User: How can a binder grip a site where acidic side chains lie among hydrophobic ones? The target is an Lcl C-terminal domain-containing protein from Nitrospinota, and the binder is a nanobody.

Target: MEKPKSRFIKSDNGTIYDSQTSLTWKATDSYLDLEKEVTWDEAQEYAKQVNAENFGGHNDWRLPSFQEAASLYDEEKLNKDFKGGDIRMDSIFPPGAGNTTWTTEERGKEAQILFYINGCPYWYEKNDKTISHAVRLVRRG

Starting nanobody: QLQLVESGGGLVQAGGSMRLSCAASRNVSGYRMGWHRQAPGKQRELVAKIILGFTDYADSVKGRFTISRDNTKNTVYLQMNSLKVEDTAVYYCAAYDPVSQPLYWGQGTQVTVSS

This is the structural model for those sequences.
Amino acid sequence: MEKPKSRFIKSDNGTIYDSQTSLTWKATDSYLDLEKEVTWDEAQEYAKQVNAENFGGHNDWRLPSFQEAASLYDEEKLNKDFKGGDIRMDSIFPPGAGNTTWTTEERGKEAQILFYINGCPYWYEKNDKTISHAVRLVRRG
Amino acid sequence: QLQLVESGGGLVQAGGSMRLSCAASRNVSGYRMGWHRQAPGKQRELVAKIILGFTDYADSVKGRFTISRDNTKNTVYLQMNSLKVEDTAVYYCAAYDPVSQPLYWGQGTQVTVSS
Repeated sequence: MEKPKSRFIKSDNGTIYDSQTSLTWKATDSYLDLEKEVTWDEAQEYAKQVNAENFGGHNDWRLPSFQEAASLYDEEKLNKDFKGGDIRMDSIFPPGAGNTTWTTEERGKEAQILFYINGCPYWYEKNDKTISHAVRLVRRG
Repeated sequence: QLQLVESGGGLVQAGGSMRLSCAASRNVSGYRMGWHRQAPGKQRELVAKIILGFTDYADSVKGRFTISRDNTKNTVYLQMNSLKVEDTAVYYCAAYDPVSQPLYWGQGTQVTVSS
């Protein structure tokens, strides 16, 4: 009897489908694409450019909610961030990504990130370039 | 396997313009595409790069060179204006797939700027 298929399905168009959540993730995050960290406002522009390119045949890429971002955190998985540090994400995602993602949660001048080293949320100013982050884009379907 | 073929090089007078093309053998949307150049006796240097509409340029060419891409043709362009003798070099197209992380190079095209 063949085992069930894996949770994640990688396509040759740079997308990864998560059968557990029915979400599709962009395989590379903004750090892998841009070779730099981004502010929350810059993450919005990144999503706009990914959509303008019709990446993977889609134009509805967006920042994840905190819950959507958290669905990729898994204590049993090991991957590497851009500094060579450990992050808790399936190795199907290319190594060398940022260790955070911006999310859609906002409060005033701050927005929330998920930290893939420990799975915890943190709040940062949207435009503070001295403490910038990454973003991994998602879409439903 | 990805193949990159540069074209458009040649001889041009200083102050002139030239457009280089790099045709990719398959879809490269989402790749980081770039132009590098190597003058005689010098190390190869980055000239311009583009990914997802984001561009970056070497200081020596800012304001004079423009990188662009046409994903429907799998082609990347380098528009070179206000050319100087020091722009003389072999220009190479490069492609980097951030998903699988290989780097591909074309064979280069000669640009010669005469005074």

Model: It has to cover nonpolar surface without stranding charges away from water or a partner. Here, binder R32 and K49 pair with target E35, while binder I51, L52 and F54 in CDR2 rest against the target's helices. Numbering is sequential along each chain, not an antibody scheme. All structures and effects are computed, not measured experimentally.

User: What do R32→W, L52→W and G53→N do together in the binder?

Model: The mutant scores far below the starting design. No reliable binding arrangement emerges, so its contacts are unknown. Tryptophan cannot replace the salt bridge from R32 to target E35, but any of the three changes could contribute.

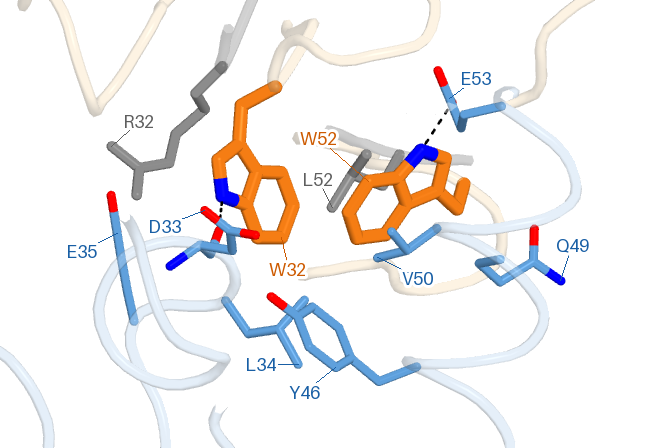
Binder L52→W and R32→W near target D33, E35, V50 and E53, with old side chains gray, new ones orange and target residues blue. Each close-up shows one of several predicted models, with close polar atoms joined by dashes; a bond that most other predictions lack is treated as absent in the text.

User: And G53→N alone?

Model: Predicted binding is far weaker than at the start, with no dependable placement. Binder G53 only grazes target Q49 and E53. Perhaps there is no room for a side chain, or the loop needs a backbone shape that glycine adopts easily.

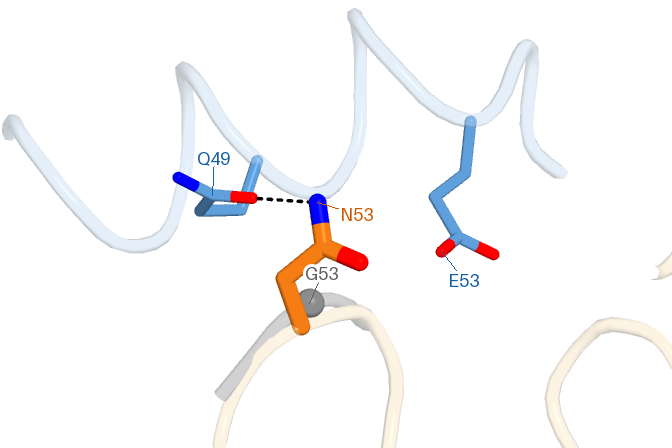
Binder G53→N beside target Q49 and E53.

User: What about R32→T, I51→T and F54→L?

Model: They bring a large predicted loss against the start, leaving the complex uncertain. Originally, R32 hydrogen-bonds to the backbone of target L32 and D33, I51 lies against target D33, and F54 meets target L34, E45, Y46 and Q49. All three side chains shrink, and this mutant cannot separate their effects.

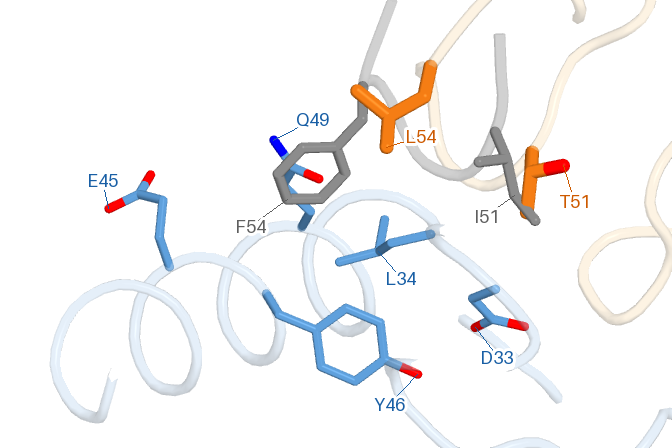
Binder F54→L and I51→T with target D33, L34, E45, Y46 and Q49.

User: How does I51→N fare?

Model: It comes out far behind the start in the prediction, without a trustworthy pose. Although isoleucine touches the charged target D33, a polar replacement does not suit it. Its branched hydrocarbon may supply a close fit or support CDR2.

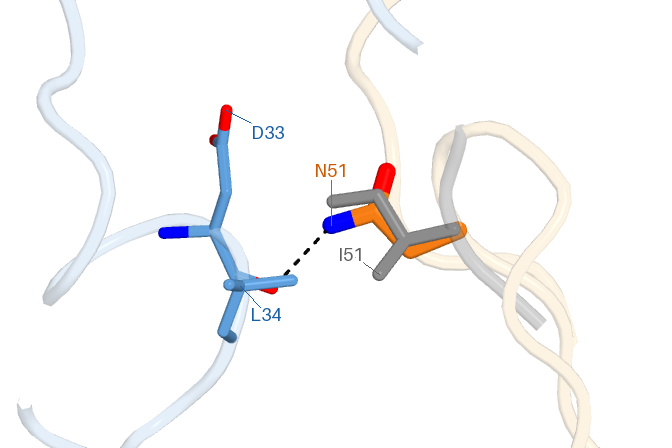
Binder I51→N near target D33 and L34.

User: What does F54→L do by itself?

Model: Predicted binding is sharply reduced from the start, and the leucine cannot be placed reliably. Since both side chains are hydrophobic, the patch around target L34 and Y46 probably needs the broad, flat ring of phenylalanine.

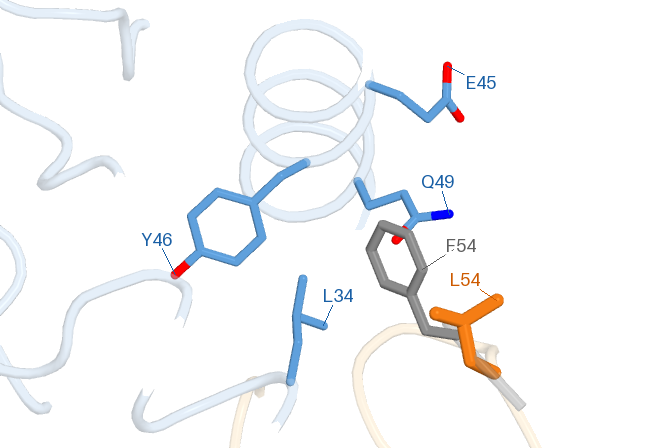
Binder F54→L among target L34, E45, Y46 and Q49.

User: And K49→H?

Model: This scores far below the starting design, which remains the running best. No convincing complex is found. Histidine is shorter than lysine and mostly uncharged at neutral pH, so it likely gives up the salt bridge to target E35.

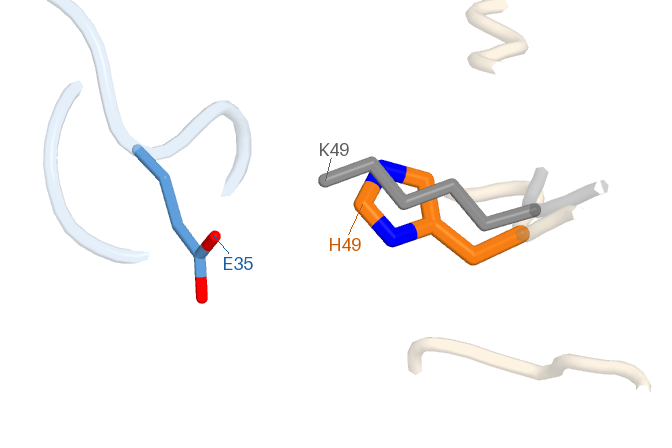
Binder K49→H beside target E35.

User: What happens with L52→F?

Model: Predicted binding is stronger, and this mutant becomes the running best. Leucine touches target D33, V50 and E53. Phenylalanine keeps those and adds target K26, Q49 and F55. The larger ring appears to fill the space better, lying against both nonpolar residues and the carbon stems of polar ones.

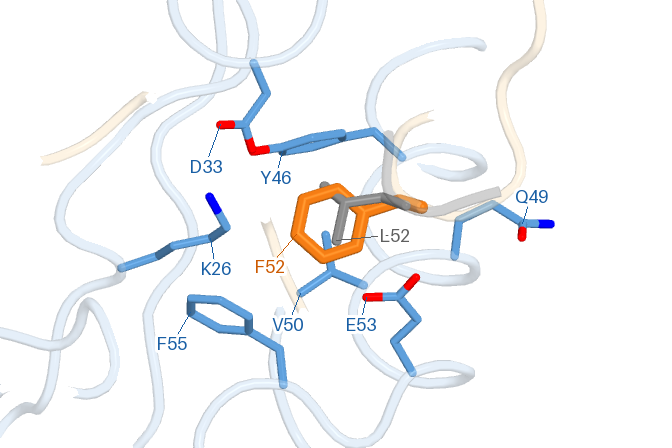
Binder L52→F among target K26, D33, Q49, V50, E53 and F55.

User: With F52 in place, what does R32→K do?

Model: Predicted binding is essentially unchanged, so R32 stays. Lysine preserves the salt bridge to target E35 and the hydrogen bonds to the backbone of target L32 and D33, suggesting that either long cation can serve. CDR3 contacts shift too, including a new hydrogen bond from binder S100 to the backbone of target L32, without net benefit.

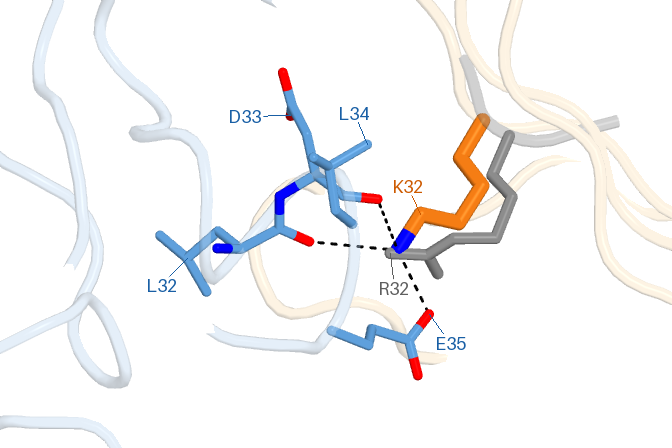
Binder R32→K with target L32, D33, L34 and E35.

User: How about S29→V with Y96→F?

Model: The pair scores about level with the running best and is not kept. Position 29 exchanges a hydrogen bond to target E53 for packing against target F55, possibly an even trade. Binder residue 96 makes no lasting target contact in either form.

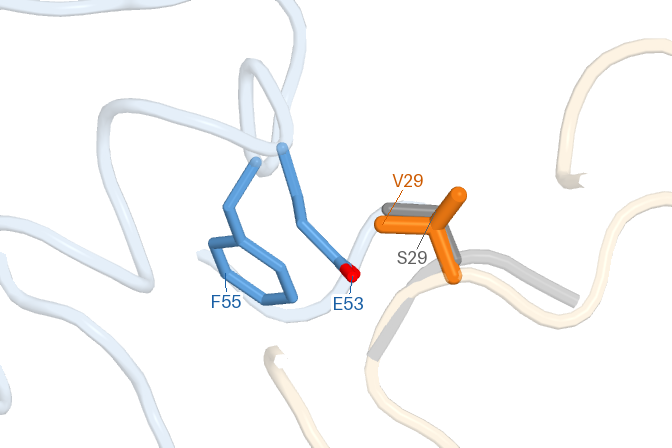
Binder S29→V near target E53 and F55.

User: What comes of D97→N, V99→A and P102→D?

Model: They give a predicted gain, and all three join the running best. V99 rests on target A27 and T28, whereas alanine only brushes target T28 and P94. Binder positions 97 and 102 have no persistent target contact before or after. Binder P98 gains packing against target L32, which hints that CDR3 settles differently, but the contacts do not clearly explain the gain.

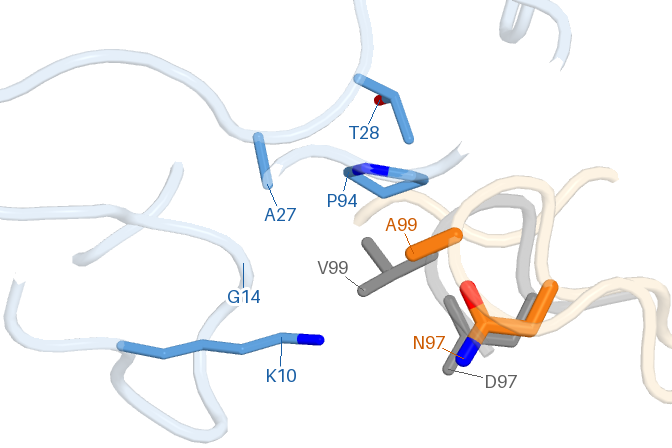
Binder V99→A and D97→N with target residues including A27, T28 and P94.

User: What if F52→L restores the leucine now?

Model: The mutant comes out behind the running best in the prediction, so F52 stays. Leucine reaches target Y46, V50 and E53 but loses target K26, D33, Q49 and F55. The ring's wider coverage seems to matter with the altered CDR3 as well.

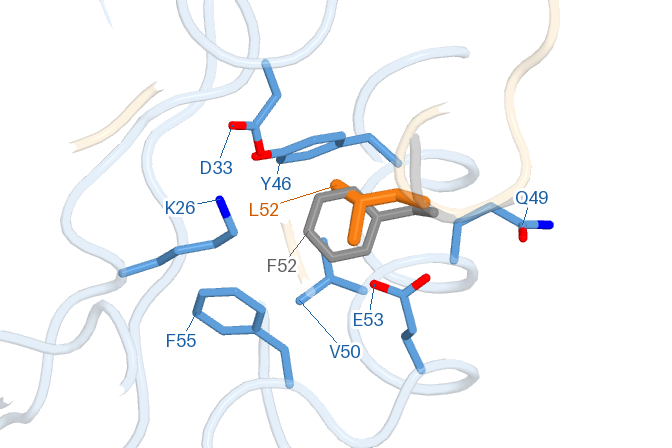
Binder F52→L among target K26, D33, Y46, V50, E53 and F55.

User: And G30→E, F52→R and Q101→Y together?

Model: Predicted binding is far weaker than for the running best, with no credible pose. Beforehand, G30 skims target E53 and F55, and Q101 skims target P95. The new glutamate might repel target E53, and arginine would put a charge where the ring fits, but neither explanation is isolated.

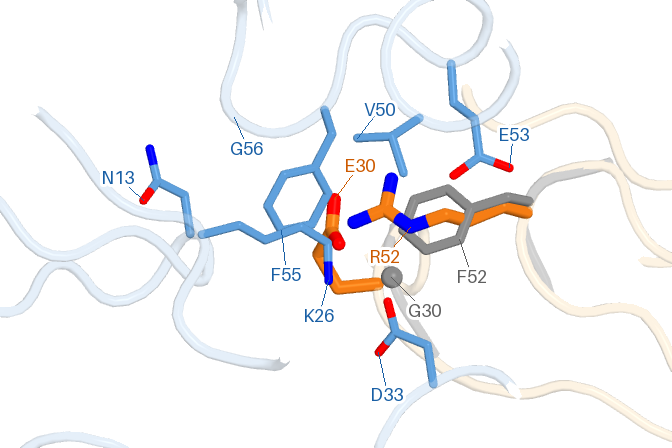
Binder F52→R and G30→E, laid onto the earlier design's pose, near target K26, D33, V50, E53 and F55.

User: What about S29→Y, R32→H and Q101→L?

Model: This is a large predicted loss against the running best. Histidine retains contact with target D33, including a backbone hydrogen bond, but loses the bond to target L32 and the salt bridge to target E35. Y29 hardly reaches target E53, and L101 holds no steady contact. Binder F52 also loses target D33, while binder P98 shifts from target L32 to T28. The missing salt bridge is a plausible cause, given that lysine is tolerated at 32, though the other changes may contribute.

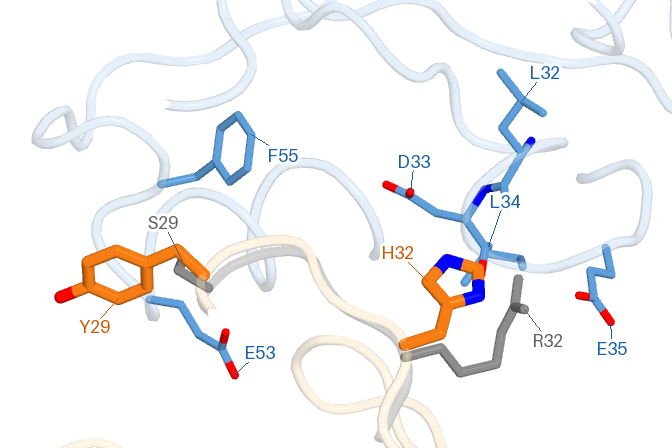
Binder R32→H and S29→Y with target L32, D33, E35, E53 and F55.

User: How does Q101→N compare?

Model: It scores about the same as the running best, so Q101 remains. The shorter amide gives up a glancing contact with target P95, while binder P98 picks up target T28. That glancing contact probably contributes little.

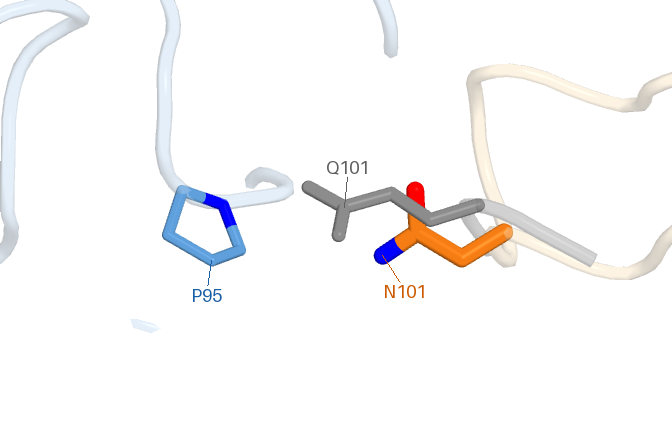
Binder Q101→N near target P95.

User: What do V28→T and S29→I do?

Model: Predicted binding is improved, and both enter the running best. Serine at this stage only grazes target E53 and F55, while isoleucine sits against target F55. Binder residue 28 has no stable target contact either way. Added hydrophobic packing is a reasonable explanation, but valine reaches the same ring in an earlier mutant without a gain. Isoleucine's extra carbon, T28 or the differences in CDR3 could account for that.

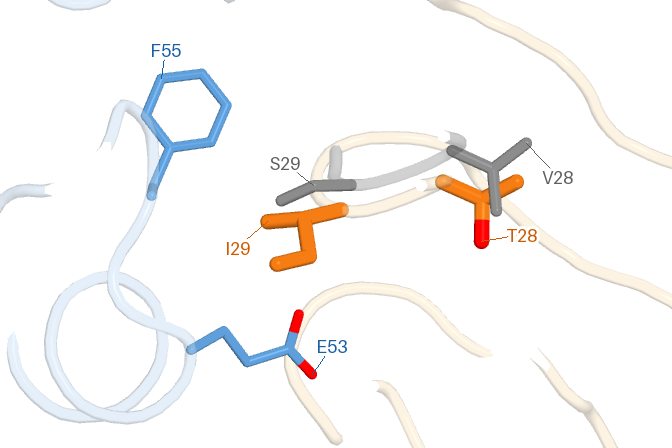
Binder S29→I and V28→T near target E53 and F55.

User: Which design is best overall?

Model: The one carrying V28→T, S29→I, L52→F, D97→N, V99→A and P102→D. Its predicted binding is far stronger than the starting design's, and its interface is modelled with confidence.

Final nanobody: QLQLVESGGGLVQAGGSMRLSCAASRNTIGYRMGWHRQAPGKQRELVAKIIFGFTDYADSVKGRFTISRDNTKNTVYLQMNSLKVEDTAVYYCAAYNPASQDLYWGQGTQVTVSS

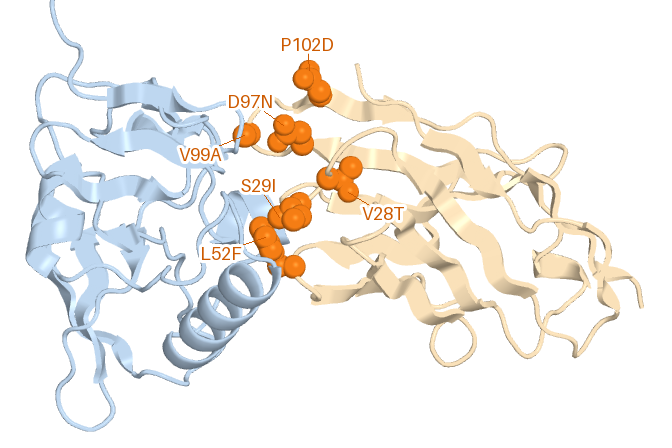
The final complex, with the target pale blue, the binder pale orange and side chains that differ from the start as orange spheres.

User: What does this target want from a binder?

Model: The predictions favor long cations at binder positions 32 and 49, both paired with target E35. Arginine or lysine serves at 32, where it also hydrogen-bonds to the target backbone, and lysine serves at 49.

Beside them, they favor a hydrophobic CDR2: I51 against target D33, F52 across target K26, V50 and F55, glycine at 53, and F54 against target L34 and Y46. At the edges, the best design places I29 on target F55 and P98 on target L32, and N71 hydrogen-bonds to target E53, though their separate contributions are untested.

The predictions argue against histidine at 49, asparagine at 51 or 53, and leucine in place of either CDR2 ring. Removing the cation at 32 also looks risky, although that evidence comes only from combined changes.